The binder covers a helical face of a COG complex component COG2 C-terminal domain-containing protein from rosids. Two stretches of the target make up most of this surface, and both mix hydrophobic side chains with charged ones. The binder is a 64-residue minibinder with three helices.

Target sequence: MQTFLDGERTSRYLASETKKEILLCAATEITDRYYELASDLVSVSRKTESSLQKIRLSAQRRAGASSDIADNNVSDTDKMCMQLFLDIQEYARNLFALGVEAVNIASYRSLWQCVAPADKQNTIKL

Starting binder: MSEEMQELVRRVGKEFREILKELFSSIPYVSSEERQRLLKAFSAWLDMPLDEKIEREERRERNN

Backbone model:
Amino acid sequence: MQTFLDGERTSRYLASETKKEILLCAATEITDRYYELASDLVSVSRKTESSLQKIRLSAQRRAGASSDIADNNVSDTDKMCMQLFLDIQEYARNLFALGVEAVNIASYRSLWQCVAPADKQNTIKL
Amino acid sequence: MSEEMQELVRRVGKEFREILKELFSSIPYVSSEERQRLLKAFSAWLDMPLDEKIEREERRERNN
Repeated sequence: MQTFLDGERTSRYLASETKKEILLCAATEITDRYYELASDLVSVSRKTESSLQKIRLSAQRRAGASSDIADNNVSDTDKMCMQLFLDIQEYARNLFALGVEAVNIASYRSLWQCVAPADKQNTIKL
Repeated sequence: MSEEMQELVRRVGKEFREILKELFSSIPYVSSEERQRLLKAFSAWLDMPLDEKIEREERRERNN
């Protein structure tokens, strides 16, 4: 990087741009880790839910009839994704307060795709 | 939500809070006070029940 000789005014401008770049790099690393964590959880949740459904069906056959399964209308994975979807939106608001637009981070877009319901997938603005 | 799914969600929230603490503690240009304020606010959001998160989001959409 070339150094300018007009010290203080150029340094203030360059420091401001460097601060933005450092914040974006830090936010990108955090978002990368968040995406890895969330995608693993969604995968584990779907596998766990599939296994639990198989056990429930086996138990129903032995018991004769099962009457009430709470949350039968919305899967546990769908509830978890809804919670994560709300969480990543609040996270993006926190990043915006720091001056970082989360939609400019590739892993944030991947995180949105991972947890947003189908009808909300296109509501992310670049 | 089943107890197994609730435990998975709690684990993710705890791990994410630890990631945030580690990374925000190393960011220059954000004061220690501002980092703690952000971590506290987001941690409170993560601990909030899903029904309350939904209600707050719906209210925000009406008011914007």

Every structure and every effect on binding described here is computed, not measured. Each design adds substitutions to the working design, the best so far, and is compared with it.

## Design 1: I19A+K53L

The short version for I19A+K53L: likely much worse binding. In the starting binder, I19 rests against target R33 and K53 forms a salt bridge with target D87. Alanine has little reach and leucine has no charge, so both interactions are plausibly lost, but the model finds no reliable pose to inspect. We keep the starting binder.

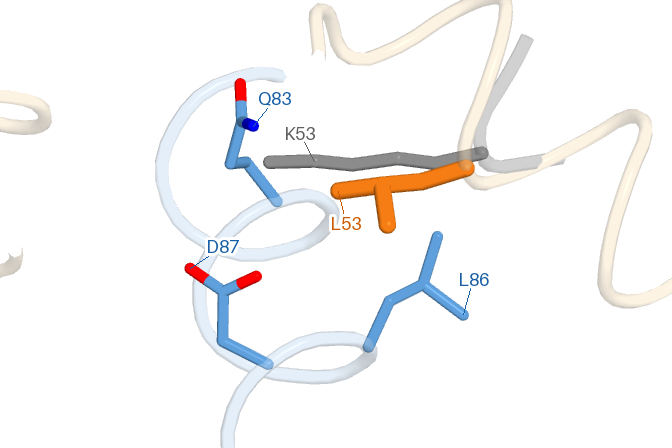
Binder K53L near target Q83, L86 and D87, with the old side chain gray, the new one orange and target residues blue. Each close-up shows one of several predicted models, with close polar atoms joined by dashes; the discussion ignores those that don't recur across predictions.

## Design 2: M5Q+L23R

M5Q+L23R leaves predicted binding about as it is. Binder Q5 stays against target D76 and hydrogen-bonds to target S45, which methionine only touched. Binder R23 keeps leucine's contact with target I30 and adds a salt bridge to target E29. New polar bonds need not pay, perhaps because the partners must give up water to form them. Neither substitution is kept.

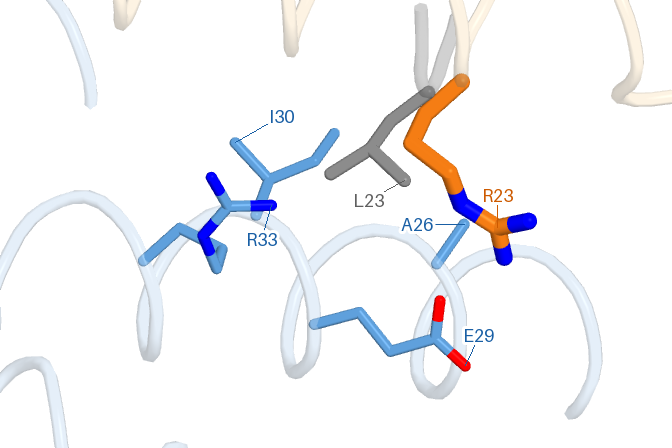
Binder L23R with target A26, E29, I30 and R33.

## Design 3: S2D+F16Q+L38K

The binder carrying S2D+F16Q+L38K is predicted to fall far short of the working design, and its placement on the target is uncertain. Binder S2 hydrogen-bonds to target D76, which an aspartate could repel. Binder F16 lies against target I30, Y34 and Y91, and binder L38 against target L98, so polar replacements probably suit these greasy sites poorly. Any of the three could be responsible, and all are dropped.

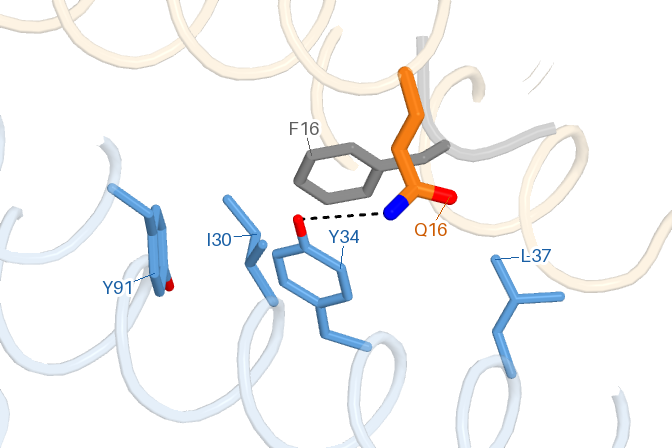
Binder F16Q with target I30, Y34, L37 and Y91.

## Design 4: E15V+Y29F+R60W

Following E15V+Y29F+R60W, the binder is expected to bind about as tightly as before. Binder V15 touches target L37, as glutamate did. Binder F29 extends tyrosine's contact with target K19 to I22 and L23. Binder W60 still leans on target R93, shedding both arginine's like-charge clash there and its salt bridge to target E90. Gains and losses may cancel, and the working design stands.

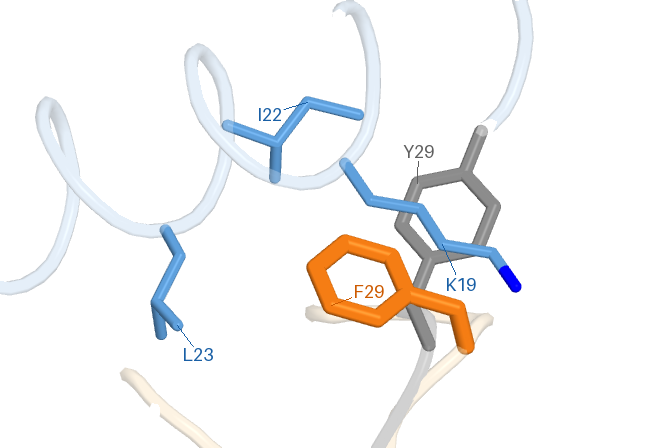
Binder Y29F with target K19, I22 and L23.

## Design 5: M5K+L8V

The M5K+L8V variant's predicted grip is no tighter or looser than before. Binder K5 keeps methionine's contact with target D76 but leaves target S45, and the smaller binder V8 still reaches target L41. This end of the first helix appears to tolerate some variation. We carry neither change forward.

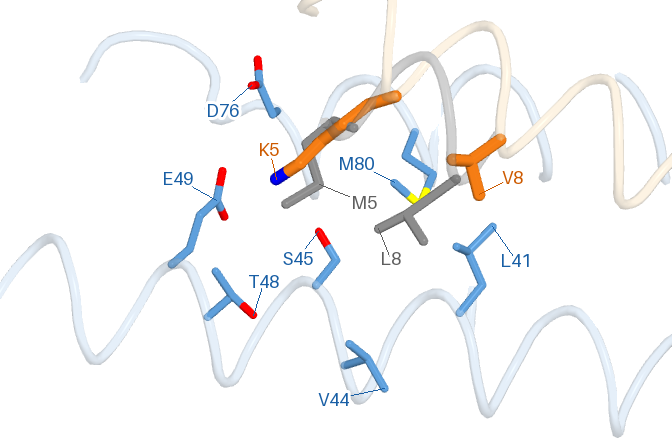
Binder M5K+L8V with target residues including L41, S45, D76 and M80.

## Design 6: E15F+F24Q+F42L

With E15F+F24Q+F42L in place, predicted binding is weaker than for the working design. Binder F15 adds target R33 to the existing L37 contact. However, binder Q24 loses phenylalanine's hold on target L98, and binder L42 trades target Y91 for N94 while staying on E90. The binder's first residues also loosen from target D76. Lost hydrophobic packing is a plausible cause, and the set is discarded.

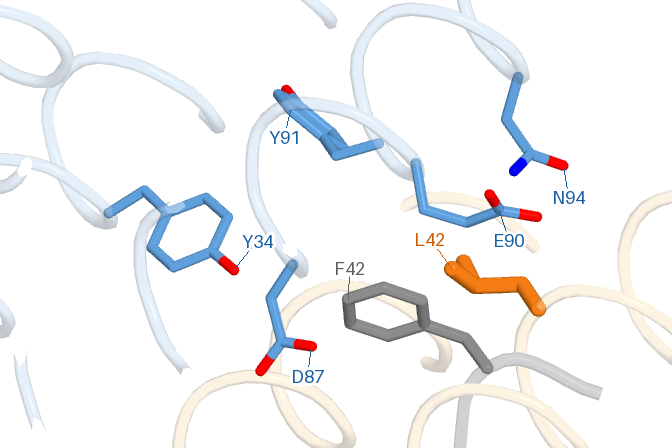
Binder F42L with target Y34, D87, E90, Y91 and N94.

## Design 7: M5N+F16R+L38V

For M5N+F16R+L38V, the short version is likely worse binding. Binder N5 has no lasting contact where methionine met target S45 and D76. Binder R16 abandons target I30, Y34 and Y91 for a salt bridge with D87, and binder V38 touches target N94 instead of L98. As in design 3, positions 16 and 38 change together, suggesting that at least one needs hydrophobic bulk. The working design is unchanged.

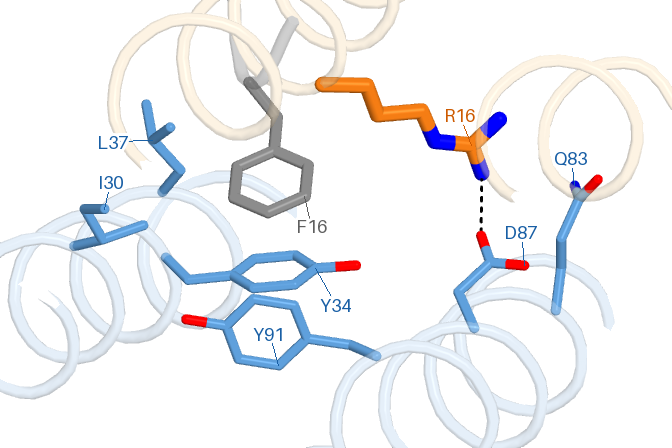
Binder F16R with target residues including I30, Y34, D87 and Y91.

## Design 8: G13R+L38F

G13R+L38F greatly strengthens predicted binding. Binder G13 had no steady contact, whereas R13 hydrogen-bonds to target Q83 and forms a salt bridge with target D87. Binder F38 spreads across target Y91, N94, L95 and L98, where leucine reached only L98. Elsewhere, binder E34 pairs with target K19 and binder E61 with target K120.

A long cation suits an acidic site and a broad ring suits a hydrophobic one, though we cannot divide the credit. This becomes the working design.

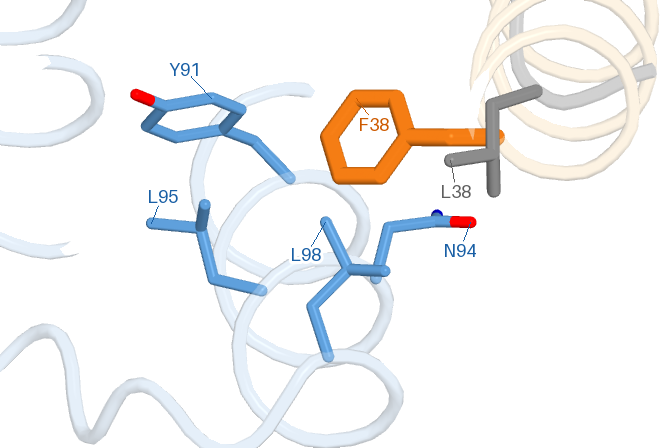
Binder L38F with target Y91, N94, L95 and L98.

## Design 9: L23V+F42L+W45F

Carrying L23V+F42L+W45F, the binder roughly matches the working design in predicted binding. Binder V23 keeps target E29 and I30 and adds A26, while binder L42 retains phenylalanine's partners, target E90 and Y91. Binder F45 covers target L86, D87 and E90 but cannot make tryptophan's hydrogen bond to D87. That bond therefore seems dispensable here. The design 8 sequence stays.

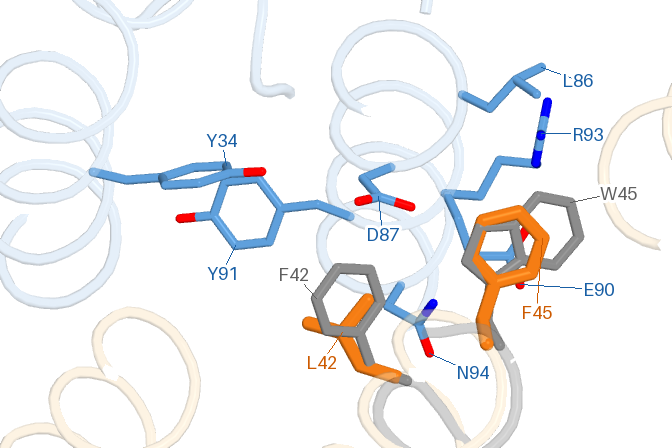
Binder W45F+F42L with target residues including L86, D87, E90 and Y91.

## Design 10: Y29E+V30L+W45Y

After Y29E+V30L+W45Y, the binder is expected to hold the target more tightly. Binder E29 lets go of target T18, stays against K19 and I22, and hydrogen-bonds to K19 through its backbone. Binder V30 only grazed target L23, but the longer L30 settles against both L23 and L98. Binder Y45 keeps only target E90 of tryptophan's partners. A better-seated loop may explain the gain, and all three substitutions enter the working design.

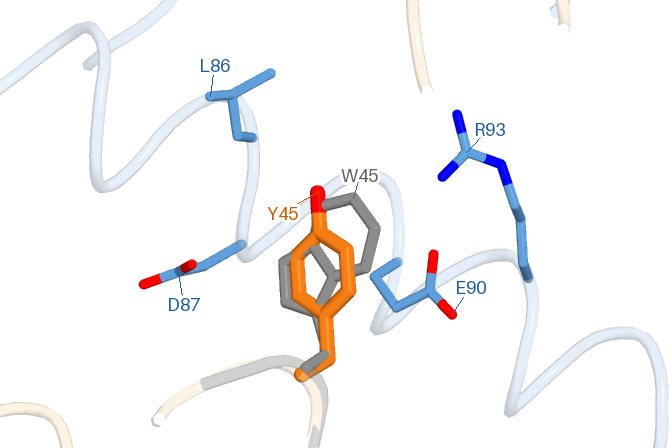
Binder W45Y with target L86, D87, E90 and R93.

## Design 11: L50Q+K53Y

The L50Q+K53Y variant's modelled grip is far looser than before. Binder Q50 touches target Q83, as leucine did. Binder Y53 lies against target L86 and E90 and hydrogen-bonds to the L86 backbone, but lysine's salt bridge to target D87 is gone. Binder R13 also loses its hydrogen bond to target Q83. Together with design 1, this suggests that position 53 needs its positive charge. We drop the pair.

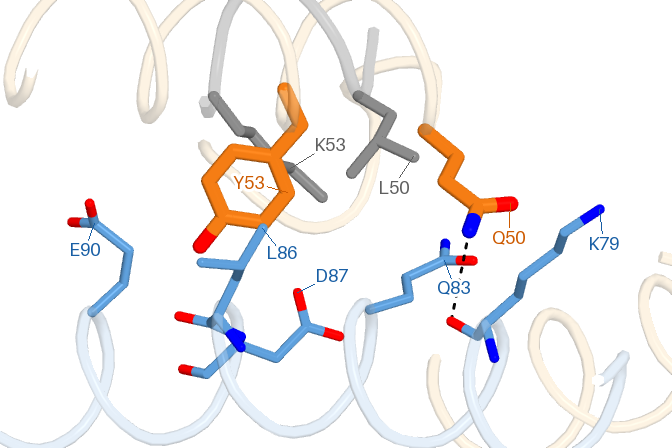
Binder K53Y+L50Q with target K79, Q83, L86, D87 and E90.

## Design 12: E15A+F24H+L30E

With E15A+F24H+L30E in place, computed binding is much weaker. Binder A15 still touches target L37. Binder F24 had covered target I30 and L98, and binder L30 target L23 and L98, but neither H24 nor E30 holds a steady contact. Nearby, binder E29 stops packing against the target and binder E34 loses its salt bridge to target K19. Polar side chains seem to unseat this hydrophobic region, so the working design stands.

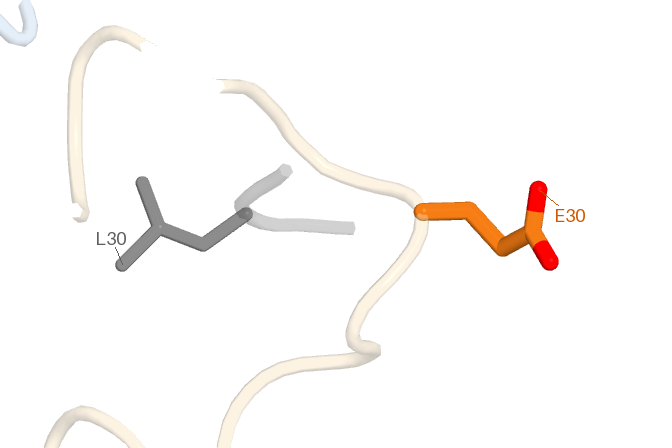
Binder L30E, with the old binder laid onto the new pose and no target residue close enough to draw.

## Design 13: E15Q+I27L+E57A

In short, E15Q+I27L+E57A likely brings no change in binding. Binder Q15 keeps the contact with target L37, and binder L27 keeps target A26 but loses target L23. Binder A57 only brushes target L86. Removing this glutamate costs a salt bridge with target R93 but also relieves a like-charge approach to target E90, which may balance out. None is kept.

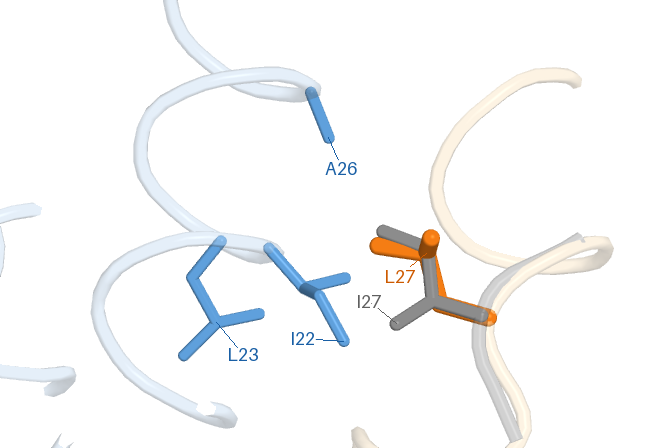
Binder I27L with target I22, L23 and A26.

## Design 14: S2F+E15K+R56S

S2F+E15K+R56S weakens predicted binding. Binder F2 touches target K79 in place of serine's backbone hydrogen bond to target D76. Binder K15 stays on target L37, and position 56 has no steady contact before or after. Binder M1 slips off target K79 and M80, and binder R13 loses its bond to target Q83. A bulky ring may displace the start of the chain, although the cause is not isolated. The set is discarded.

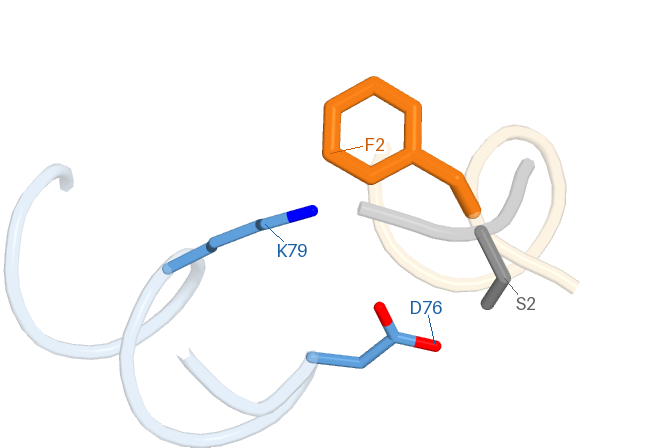
Binder S2F with target D76 and K79.

## Design 15: V12L+L20I+F42L

The binder carrying V12L+L20I+F42L is predicted to outperform the working design. Binder V12 touched target L37 and L41, while L12 leaves L41 and reaches target Y34, L37, A38 and L84. Binder I20 stays on target I30 and binder L42 on target E90 and Y91, although binder F16 loses target I30. Leucine's extra reach into a hydrophobic groove is the likeliest explanation, but it is not tested alone. All three are carried forward.

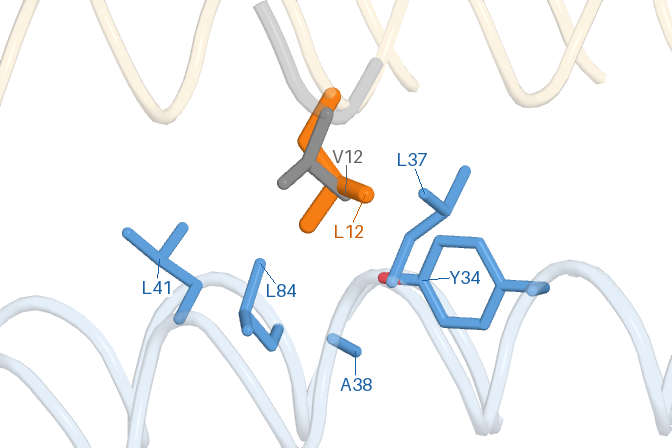
Binder V12L with target Y34, L37, A38, L41 and L84.

## Design 16: E29I+L42H+K53E

Following E29I+L42H+K53E, the binder is expected to bind far less tightly. Binder I29 keeps target K19 but loses I22, and binder H42 shifts from target E90 to N94 while remaining on Y91. Binder E53 still touches target L86, but now sets a negative charge beside target D87, where lysine formed a salt bridge. Binder R13 again loses its bond to target Q83. Charge repulsion is a reasonable suspect, and the working design is retained.

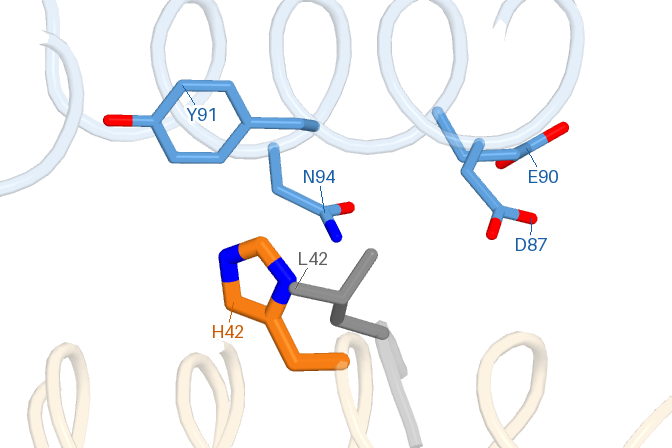
Binder L42H with target D87, E90, Y91 and N94.

## What this target wants

The best design overall is design 15, predicted to bind far better than the start. It carries V12L+G13R+L20I+Y29E+V30L+L38F+F42L+W45Y and has a confidently modelled interface.

Final binder: MSEEMQELVRRLRKEFREIIKELFSSIPELSSEERQRFLKALSAYLDMPLDEKIEREERRERNN

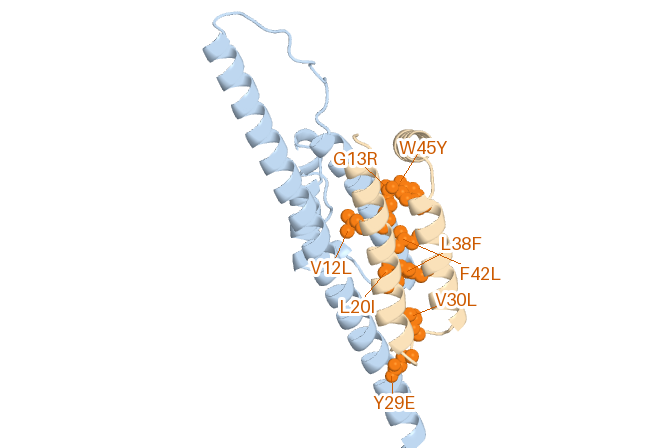
The whole final complex, with the target pale blue, the binder pale orange and side chains that differ from the start as orange spheres.

Because substitutions arrive in groups, each preference is an inference. The predictions favor a continuous hydrophobic surface on the binder: leucine at 12 against target Y34, L37, A38 and L84, phenylalanine at 16 against target Y34 and Y91, and phenylalanine at 38 against target Y91, L95 and L98. Binder F24 and L30 extend this surface over target I30, L98 and L23.

They also favor positive charge around target D87, supplied by binder R13 and K53. Every design that replaces K53 is predicted to bind far worse. There is more latitude at binder positions 5, 8, 15, 23, 27, 57 and 60, while 42 accepts leucine or phenylalanine and 45 accepts several aromatic rings.

The predictions argue against polar or charged side chains at binder positions 16, 24, 30 and 38, against a neutral or acidic residue at 53, and more tentatively against replacing S2. Above all, they favor keeping the hydrophobic patches covered and target D87 paired with positive charge.